# Substitutions in a helical minibinder against Immunity protein 50

The target is Immunity protein 50 from Burkholderiaceae, and the sequence used may represent one domain of it. Its binding site combines a helix, strands bearing aromatic and aliphatic side chains, and loops with several acidic residues.

Target sequence: MQLQSNYAKTFRYIRQNARRLPYDIGYHLVQRDDGRIVYGFEIVQESYDGRIGSGAAALDFCGSLEDAEQYLIGKLQQMVEALPESWESGRTRPQTDESAVEHAWLIRRIFGYWPSFHDAELLSVTLRRVASNGAAHTDMELTLRHDGQGNPAGSVPTTPCRITFVFEQVDGDTFSTENVCYPSWIYDLRFSRCDDGRIQIDLYPSTGFEILLQCRAARVARIEPCPHAEGRV

Starting minibinder, 85 residues: MRRRRRRRIRGQRRFLRRELFEVFGKLRKLVEEGKMTSSEASEKLFDKAVEDFPYVVQNEAEDPEEAEDALVFVLWLLSKLIKML

Predicted starting complex, target first:
């Protein structure tokens, strides 16, 4: 019989000066029939949609569920105690300025909201040199797979899809290919307006194509159905 | 100032990412060679993250929000790397 030890708790941290973080760290443990313990984390921020980041990990932990929990709490305690004292609480994460993205309404029509794209898979990035009228510029195309991770609480379930963005006349500081041989997931993808009227592209991935560039135009170019990978949901 | 602060946030996360991937690559090789289990490698990677995190956030200048975001990033990244072990 499989043990149904779906064991969800909230790790609440009280800093050195008895101040609480503006969020809790949720964690979950499940002991499977083979004795393996799987656990995961999520960050619940009170001043936002209830969730900001997520993490899930699988550890095969020899021992009791209680021992695995103490290991996990001990590690979380060490990391959280390293954080500096916070003078402010309830800060919000910067959001995409949807007016910066042409055809952003397509995203809203399909999902009912603008997704954070956290945990989306980055499928491709293409840079193309365009020469015309004695001038040249570089355009960029970015395709990701979004399967509904990071949705706000109470949102409509999403259908997996591939989304392609196009950016015209890109320039700027950062385009990285570090560790591009591994699969890449999006930690943060935002589009915002610069003071000079350009659009800031900010993509921070697990690895691969880290991007901090500006462009003159950004748009949703394509949204396509995407078959589920077997074993993904 | 905003550009400098943004570069510092990315620098902290980029350093953590590089350190974790370096250890991950070594651990994955040991697992592929049968010298270590995936479970043991995962625990060692978690321990590495816990060891490195304080050094990264010590250099505060110090927007606590930046350090808190680094924590969220490290936990998330750890979850992605462990799946590949």
């Amino acid at each position: 019989m499989q043990l149904q030890s779906n064991y969800a708790k909230t790790f609440r941290y009280i800093r050195q000066n008895a101040r609480r973080l503006p969020y809790d760290i949720g964690y979950h443990l499940v002991q499977r029939d083979d004795g393996r313990i799987v656990y995961g984390f999520e960050i619940v921020q009170e001043s936002y949609d209830g969730r900001i980041g997520s993490g899930a990990a699988a550890l095969d932990f020899c021992g009791s569920l209680e021992d695995a929990e103490q290991y996990l709490i001990g590690k979380l305690q060490q990391m959280v105690e390293a954080l500096p004292e916070s003078w402010e609480s309830g800060r919000t994460r910067p959001q995409t300025d949807e007016s910066a993205v042409e055809h952003a309404w397509l995203i809203r029509r399909i999902f009912g909201y603008w997704p954070s794209f956290h945990d989306a898979e980055l499928l491709s990035v293409t840079l193309r040199r365009v020469a015309s009228n004695g001038a040249a510029h570089t355009d960029m195309e970015l395709t990701l797979r979004h399967d509904g991770q990071g949705n706000p609480a109470g949102s409509v379930p999403t259908t997996p899809c591939r989304i392609t963005f196009v950016f015209e006349q890109v320039d700027g500081d950062t385009f990285s290919t570090e560790n591009v041989c591994y699969p890449s997931w999006i930690y943060d993808l935002r589009f915002s307006r610069c003071d000079d009227g350009r659009i800031q592209i900010d993509l921070y991935p697990s690895t691969g194509f880290e991007i901090l560039l500006q462009c003159r135009a950004a748009r949703v170019a394509r949204i396509e159905p995407c078959p589920h990978a077997e074993g993904r949901v | 100032m905003r550009r400098r602060r943004r570069r510092r946030i990315r620098g902290q996360r980029r350093f953590l990412r590089r350190e974790l991937f370096e250890v991950f690559g070594k651990l994955r090789k040991l697992v592929e060679e049968g010298k270590m289990t995936s479970s043991e490698a995962s625990e060692k990677l978690f321990d590495k993250a816990v060891e490195d995190f304080p050094y990264v956030v010590q250099n505060e200048a110090e927007d606590p929000e930046e350090a808190e975001d680094a924590l969220v990033f490290v936990l998330w990244l750890l979850s992605k790397l462990i799946k590949m072990l």

All structures are predicted, and binding outcomes are computed from their interfaces rather than measured. Each variant is made from, and compared with, the running best, initially the starting design. Because substitutions come in groups, their individual roles are inferences.

## Charged contacts and neighbouring packing

Variant 1 combines R5K, S42P and E65I and is predicted to bind much more weakly. No reliable bound arrangement emerges. Proline probably disrupts binder helix 2, while isoleucine cannot replace the salt bridge from binder Glu65 to target Arg91.

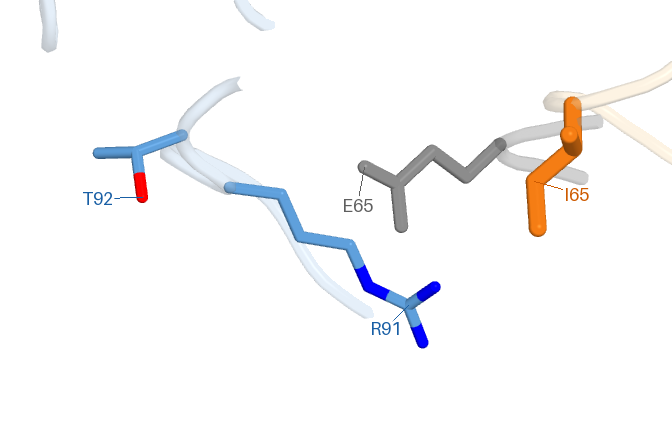
E65I is overlaid on the earlier pose near target Arg91 and Thr92, with the old side chain gray, the new one orange and target residues blue. The close-ups each come from a single predicted structure, whose polar contacts are dashed; a bond that most other predictions lack is treated as absent in the text.

With R6K, V50R and V72M in variant 2, the modelled interaction gets much weaker, and the binder's placement is uncertain. Binder Val50 normally lies against target Lys75, Gln78 and Met79, where arginine may meet charge repulsion. Methionine may also crowd the space that binder Val72 fills beside target Ile43 and Tyr187.

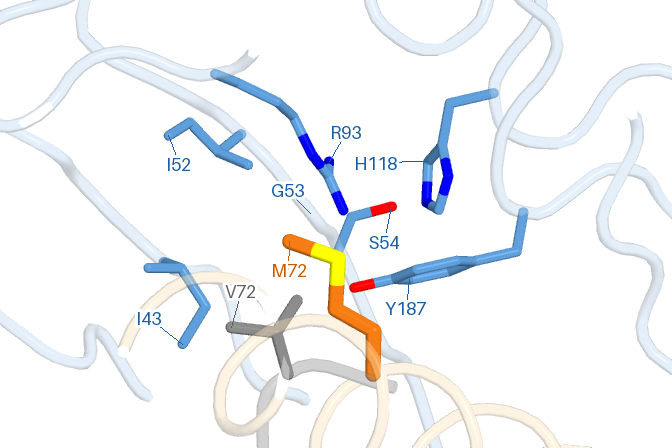
V72M is overlaid on the earlier pose near target Ile43, Ile52 and Tyr187.

Variant 3 carries R17L, F73L and I82M, and its predicted binding is much weaker. Binder Arg17 loses its salt bridge to target Glu210 and its hydrogen bond to the target Pro205 backbone, neither of which a leucine side chain can form. Binder Leu73 keeps target Tyr187 but loses Tyr204. Added packing between binder Met82 and target Tyr39 apparently does not compensate.

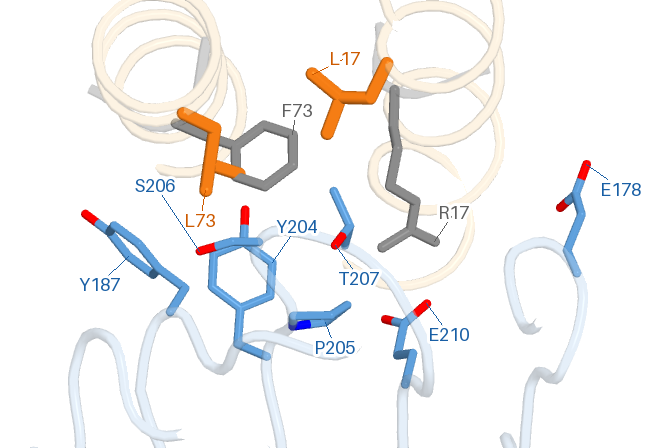
F73L and R17L are shown with target Tyr187, Tyr204, Pro205 and Glu210.

In variant 4, S42K, A49Y and L77F leave predicted binding about the same. Binder Tyr49 gains packing against target Met79, but binder Lys42 only grazes target Ala58, and binder Phe77 simply preserves contact with target Ser206. The extra bulk seems to add little, and the starting design remains the running best.

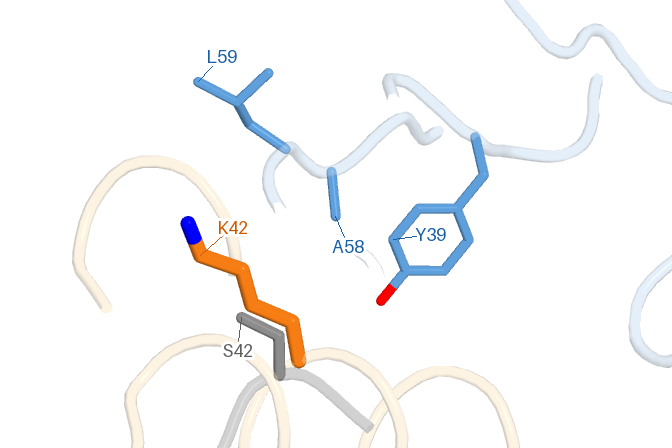
S42K is shown with target Tyr39, Ala58 and Leu59.

## Hydrophobic surfaces and adjoining loops

Variant 5, with F21W and S79V, is predicted to bind more weakly. Binder Trp21 retains most of the phenylalanine's contacts, whereas binder residue 79 trades target Gly55 and Ala56 for Phe41. Hydrogen bonds from binder Arg17 to target Pro205 and from binder Trp76 to target Asp119 disappear, suggesting that the substitutions disturb nearby polar pairing.

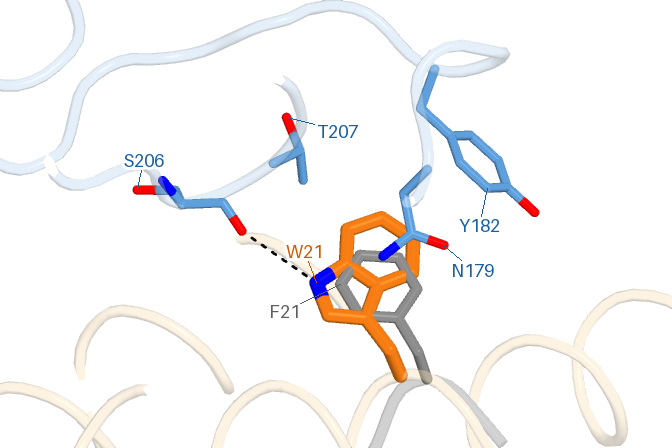
F21W is shown with target Asn179, Tyr182, Ser206 and Thr207.

V50M and E68M in variant 6 leave the modelled interaction essentially unchanged and are not kept. Binder Met50 still meets target Lys75 and Met79, so a longer, uncharged side chain appears acceptable here. Binder Met68 reaches target Ile43 and Trp87 but gives up Leu21 and Pro22, perhaps an even exchange.

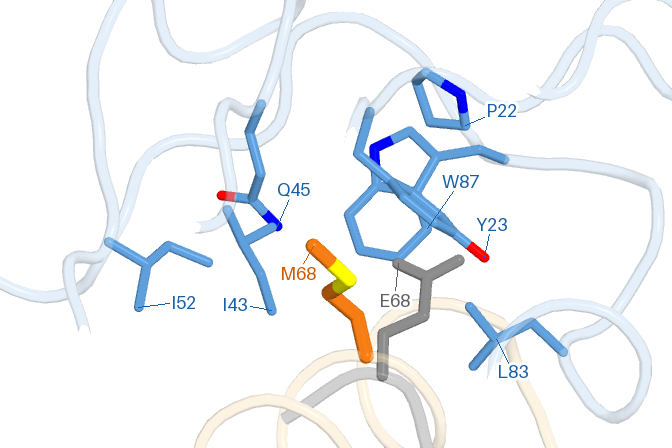
E68M is shown with target Pro22, Tyr23, Ile43 and Trp87.

Variant 7 introduces R18K, F46T and A67F, and the modelled interaction gets much weaker. The complex cannot be placed with confidence. In the running best, binder Phe46 rests among target Tyr39, Phe41, Tyr71, Leu72 and Lys75, a largely hydrophobic pocket that small, polar threonine probably underfills. A ring at binder position 67 may also crowd target Pro84.

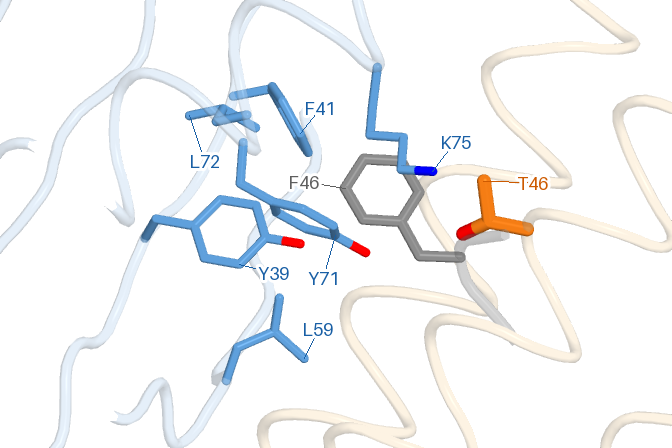
F46T is overlaid on the earlier pose among target Tyr39, Phe41, Tyr71 and Leu72.

Variant 8 pairs D63E with K80H and is predicted to bind much more weakly, again without a dependable pose. Binder Asp63 has no persistent target partner, whereas binder Lys80 forms a salt bridge with target Asp119 and lies against Trp185. The shorter, mostly neutral histidine is therefore the likelier cause.

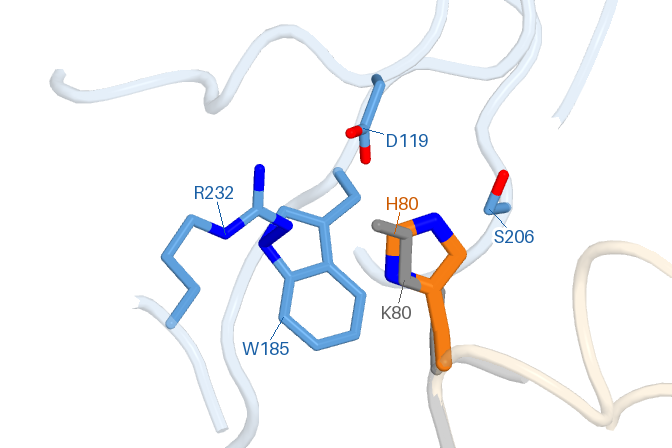
K80H is shown with target Asp119, Trp185, Ser206 and Arg232.

With R5L, F53L and S79A in variant 9, the modelled interaction gets weaker. Binder Leu5 removes a positive charge near target Arg91, which should be harmless. However, binder Leu53 keeps target Met79 while losing Ala82 and Leu83, suggesting poorer coverage of the target helix. Binder residue 79 again leaves target Gly55 and Ala56, this time for Ser54.

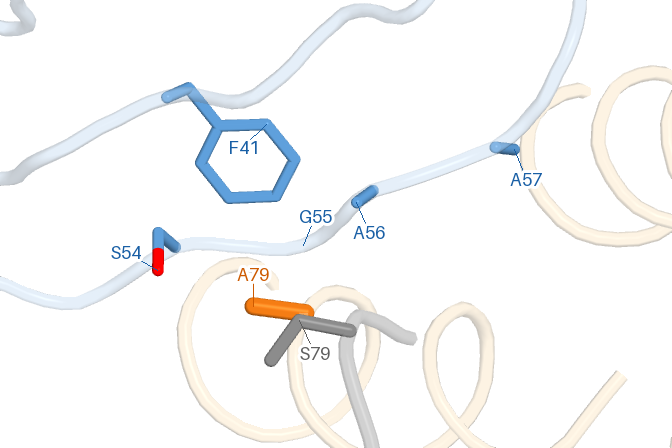
S79A is shown with target Ser54, Gly55 and Ala56.

## The target strands and the surface around Tyr204

Variant 10 contains R10Q, F46L and L75K and is predicted to bind about as tightly as the running best. Binder residue 10 loses its salt bridges to target Asp202 and Glu210 but stays against Tyr204 and Leu212. Binder Leu46 preserves much of the pocket packing, and binder Lys75 lies along target Phe41 and hydrogen-bonds to the Gly53 backbone. Retained packing may explain why such different chemistry is tolerated.

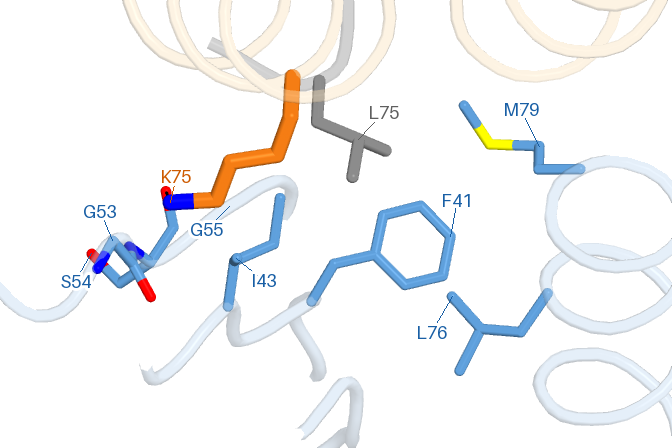
L75K is shown with target Phe41, Ile43, Gly53 and Ser54.

R18L, F73Y and L75F give variant 11 a weaker modelled interaction. Binder Phe75 extends its packing to target Ile25, Ile43 and Met79, but binder Leu18 cannot keep the salt bridge to target Glu178. Binder Tyr73 hydrogen-bonds to the target Pro205 backbone as binder Arg17 loses that bond, possibly through competition.

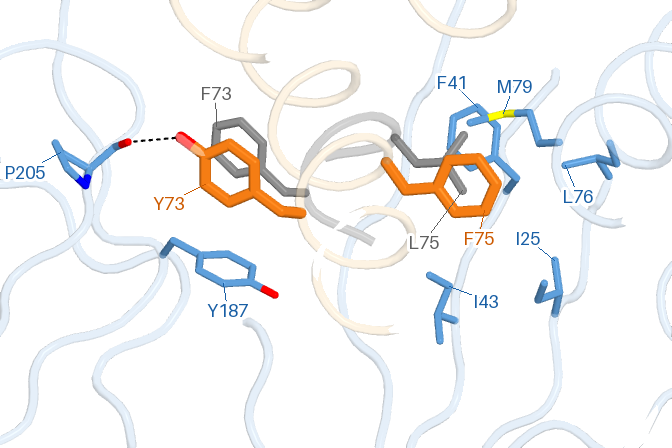
L75F and F73Y are shown with target Phe41, Ile43, Tyr187 and Pro205.

For variant 12, R10Y and F53W bring no appreciable change in predicted binding. Binder Tyr10 replaces salt bridges with hydrogen bonds to target Arg190 and Asp202 and remains against Tyr204 and Leu212. Binder Trp53 covers the same target residues as phenylalanine did. Both seem to be adequate replacements, but the starting design remains the running best.

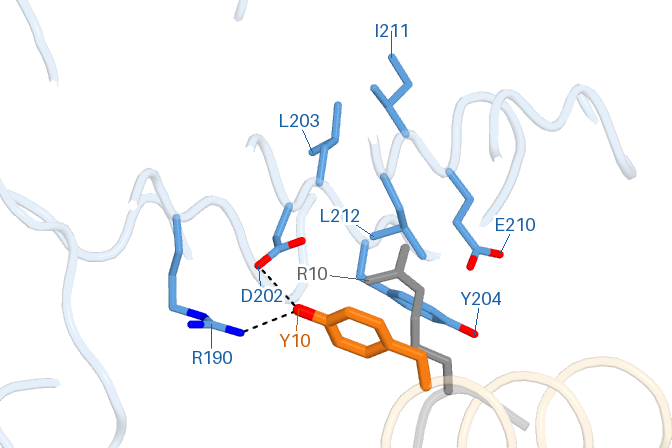
R10Y is shown with target Arg190, Asp202, Tyr204 and Leu212.

## The target helix and the loop around Ala58

Variant 13 combines S39A, P54L and L78V and is predicted to bind more tightly, becoming the running best. Binder Ala39 gives up a hydrogen bond to the target Asp60 backbone and adds packing against Ala58. Binder residue 54 moves from target Ala82 to Gln78, while binder Val78 has no consistent partner. Alanine and leucine favor helices more than serine and proline do, so a steadier helix 2 may contribute.

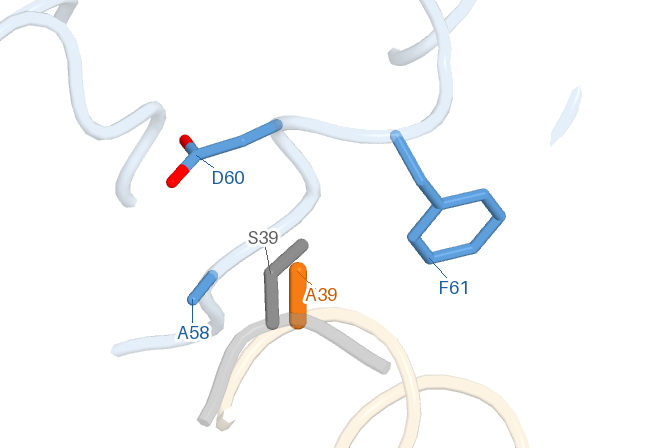
S39A is shown with target Ala58, Asp60 and Phe61.

Variant 14 adds F46D, F53V and I82M to this design, and the modelled interaction gets much weaker. The binder shifts position, and none of the new residues holds a stable contact. Placing a charge in the hydrophobic pocket while shrinking the side chain facing target Met79 and Leu83 probably undermines helix 2 packing. Variant 13 remains the running best.

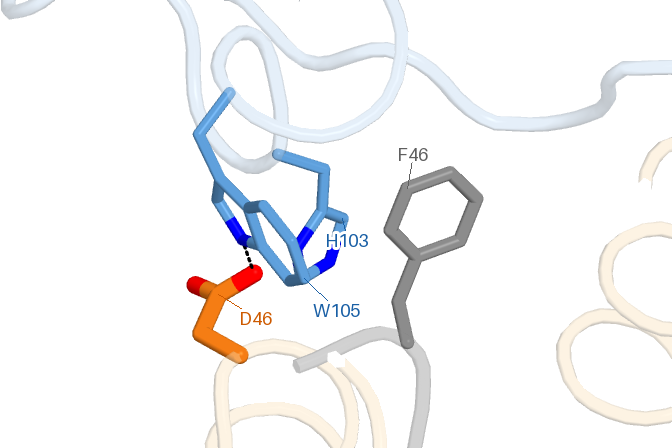
F46D is shown with target His103 and Trp105, with the earlier binder overlaid on the variant's pose.

Variant 15 adds A67S and I82G to variant 13 and is predicted to bind more tightly, so both are kept. Binder Ser67 stays against target Pro84, binder Gly82 only brushes target Ala56 and Ala57, and binder Glu68 gains a hydrogen bond to target Tyr23. The contacts do not clearly explain the gain. Less bulk at position 82 may suit this loop, consistent with the much weaker predictions for both I82M variants.

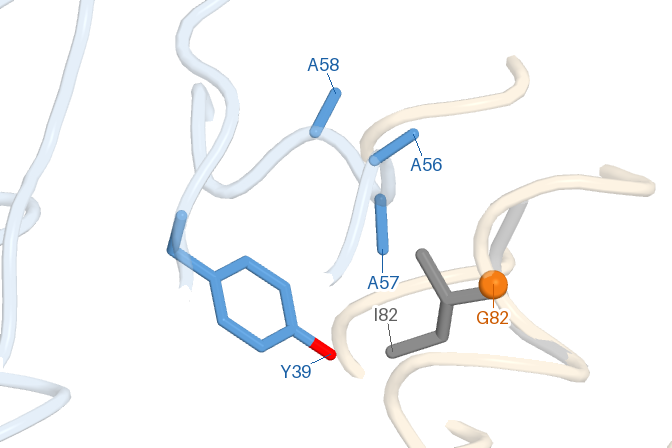
I82G is shown with target Tyr39, Ala56, Ala57 and Ala58.

## The interface as a whole

The overall best is variant 15, which carries S39A, P54L, A67S, L78V and I82G. Its interface is modelled with confidence, and it is predicted to bind much more tightly than the starting design.

Final sequence: MRRRRRRRIRGQRRFLRRELFEVFGKLRKLVEEGKMTSAEASEKLFDKAVEDFLYVVQNEAEDPEESEDALVFVLWLVSKLGKML

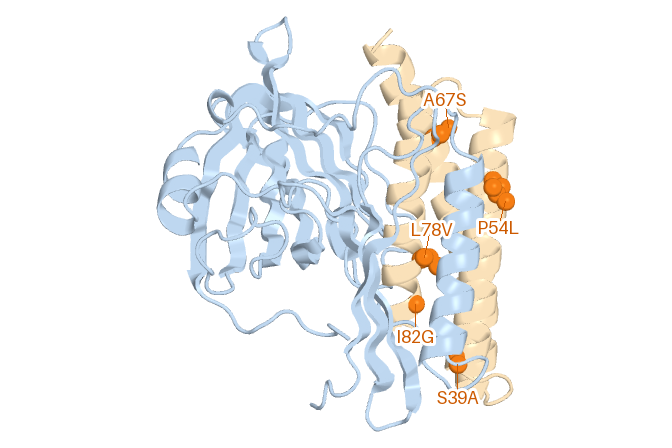
The final complex is shown with the target pale blue, the binder pale orange and the side chains that differ from the start as orange spheres.

On binder helix 2, the predictions favor a sizeable hydrophobic residue at position 46, phenylalanine or leucine, against target Phe41 and Tyr71. Beside target Met79, they favor an uncharged residue at binder position 50 and an aromatic ring at 53. Binder Trp76, never varied, sits among target His118, Trp185 and Tyr187 and appears central to helix 3 packing.

Among polar contacts, the predictions favor keeping binder Arg17, Arg18 and Lys80 opposite target Glu210, Glu178 and Asp119, respectively. The bond from binder Arg17 to target Pro205 is repeatedly lost in variants with weaker predicted binding, whereas binder position 10 tolerates glutamine or tyrosine.

Elsewhere on the binder, the predictions favor small residues at 39, 67 and 82, leucine at 54, phenylalanine at 73 and serine at 79. Although no substitution is tested alone, they argue against proline within helix 2, small polar or charged residues at 46, and added bulk at 67 or 82.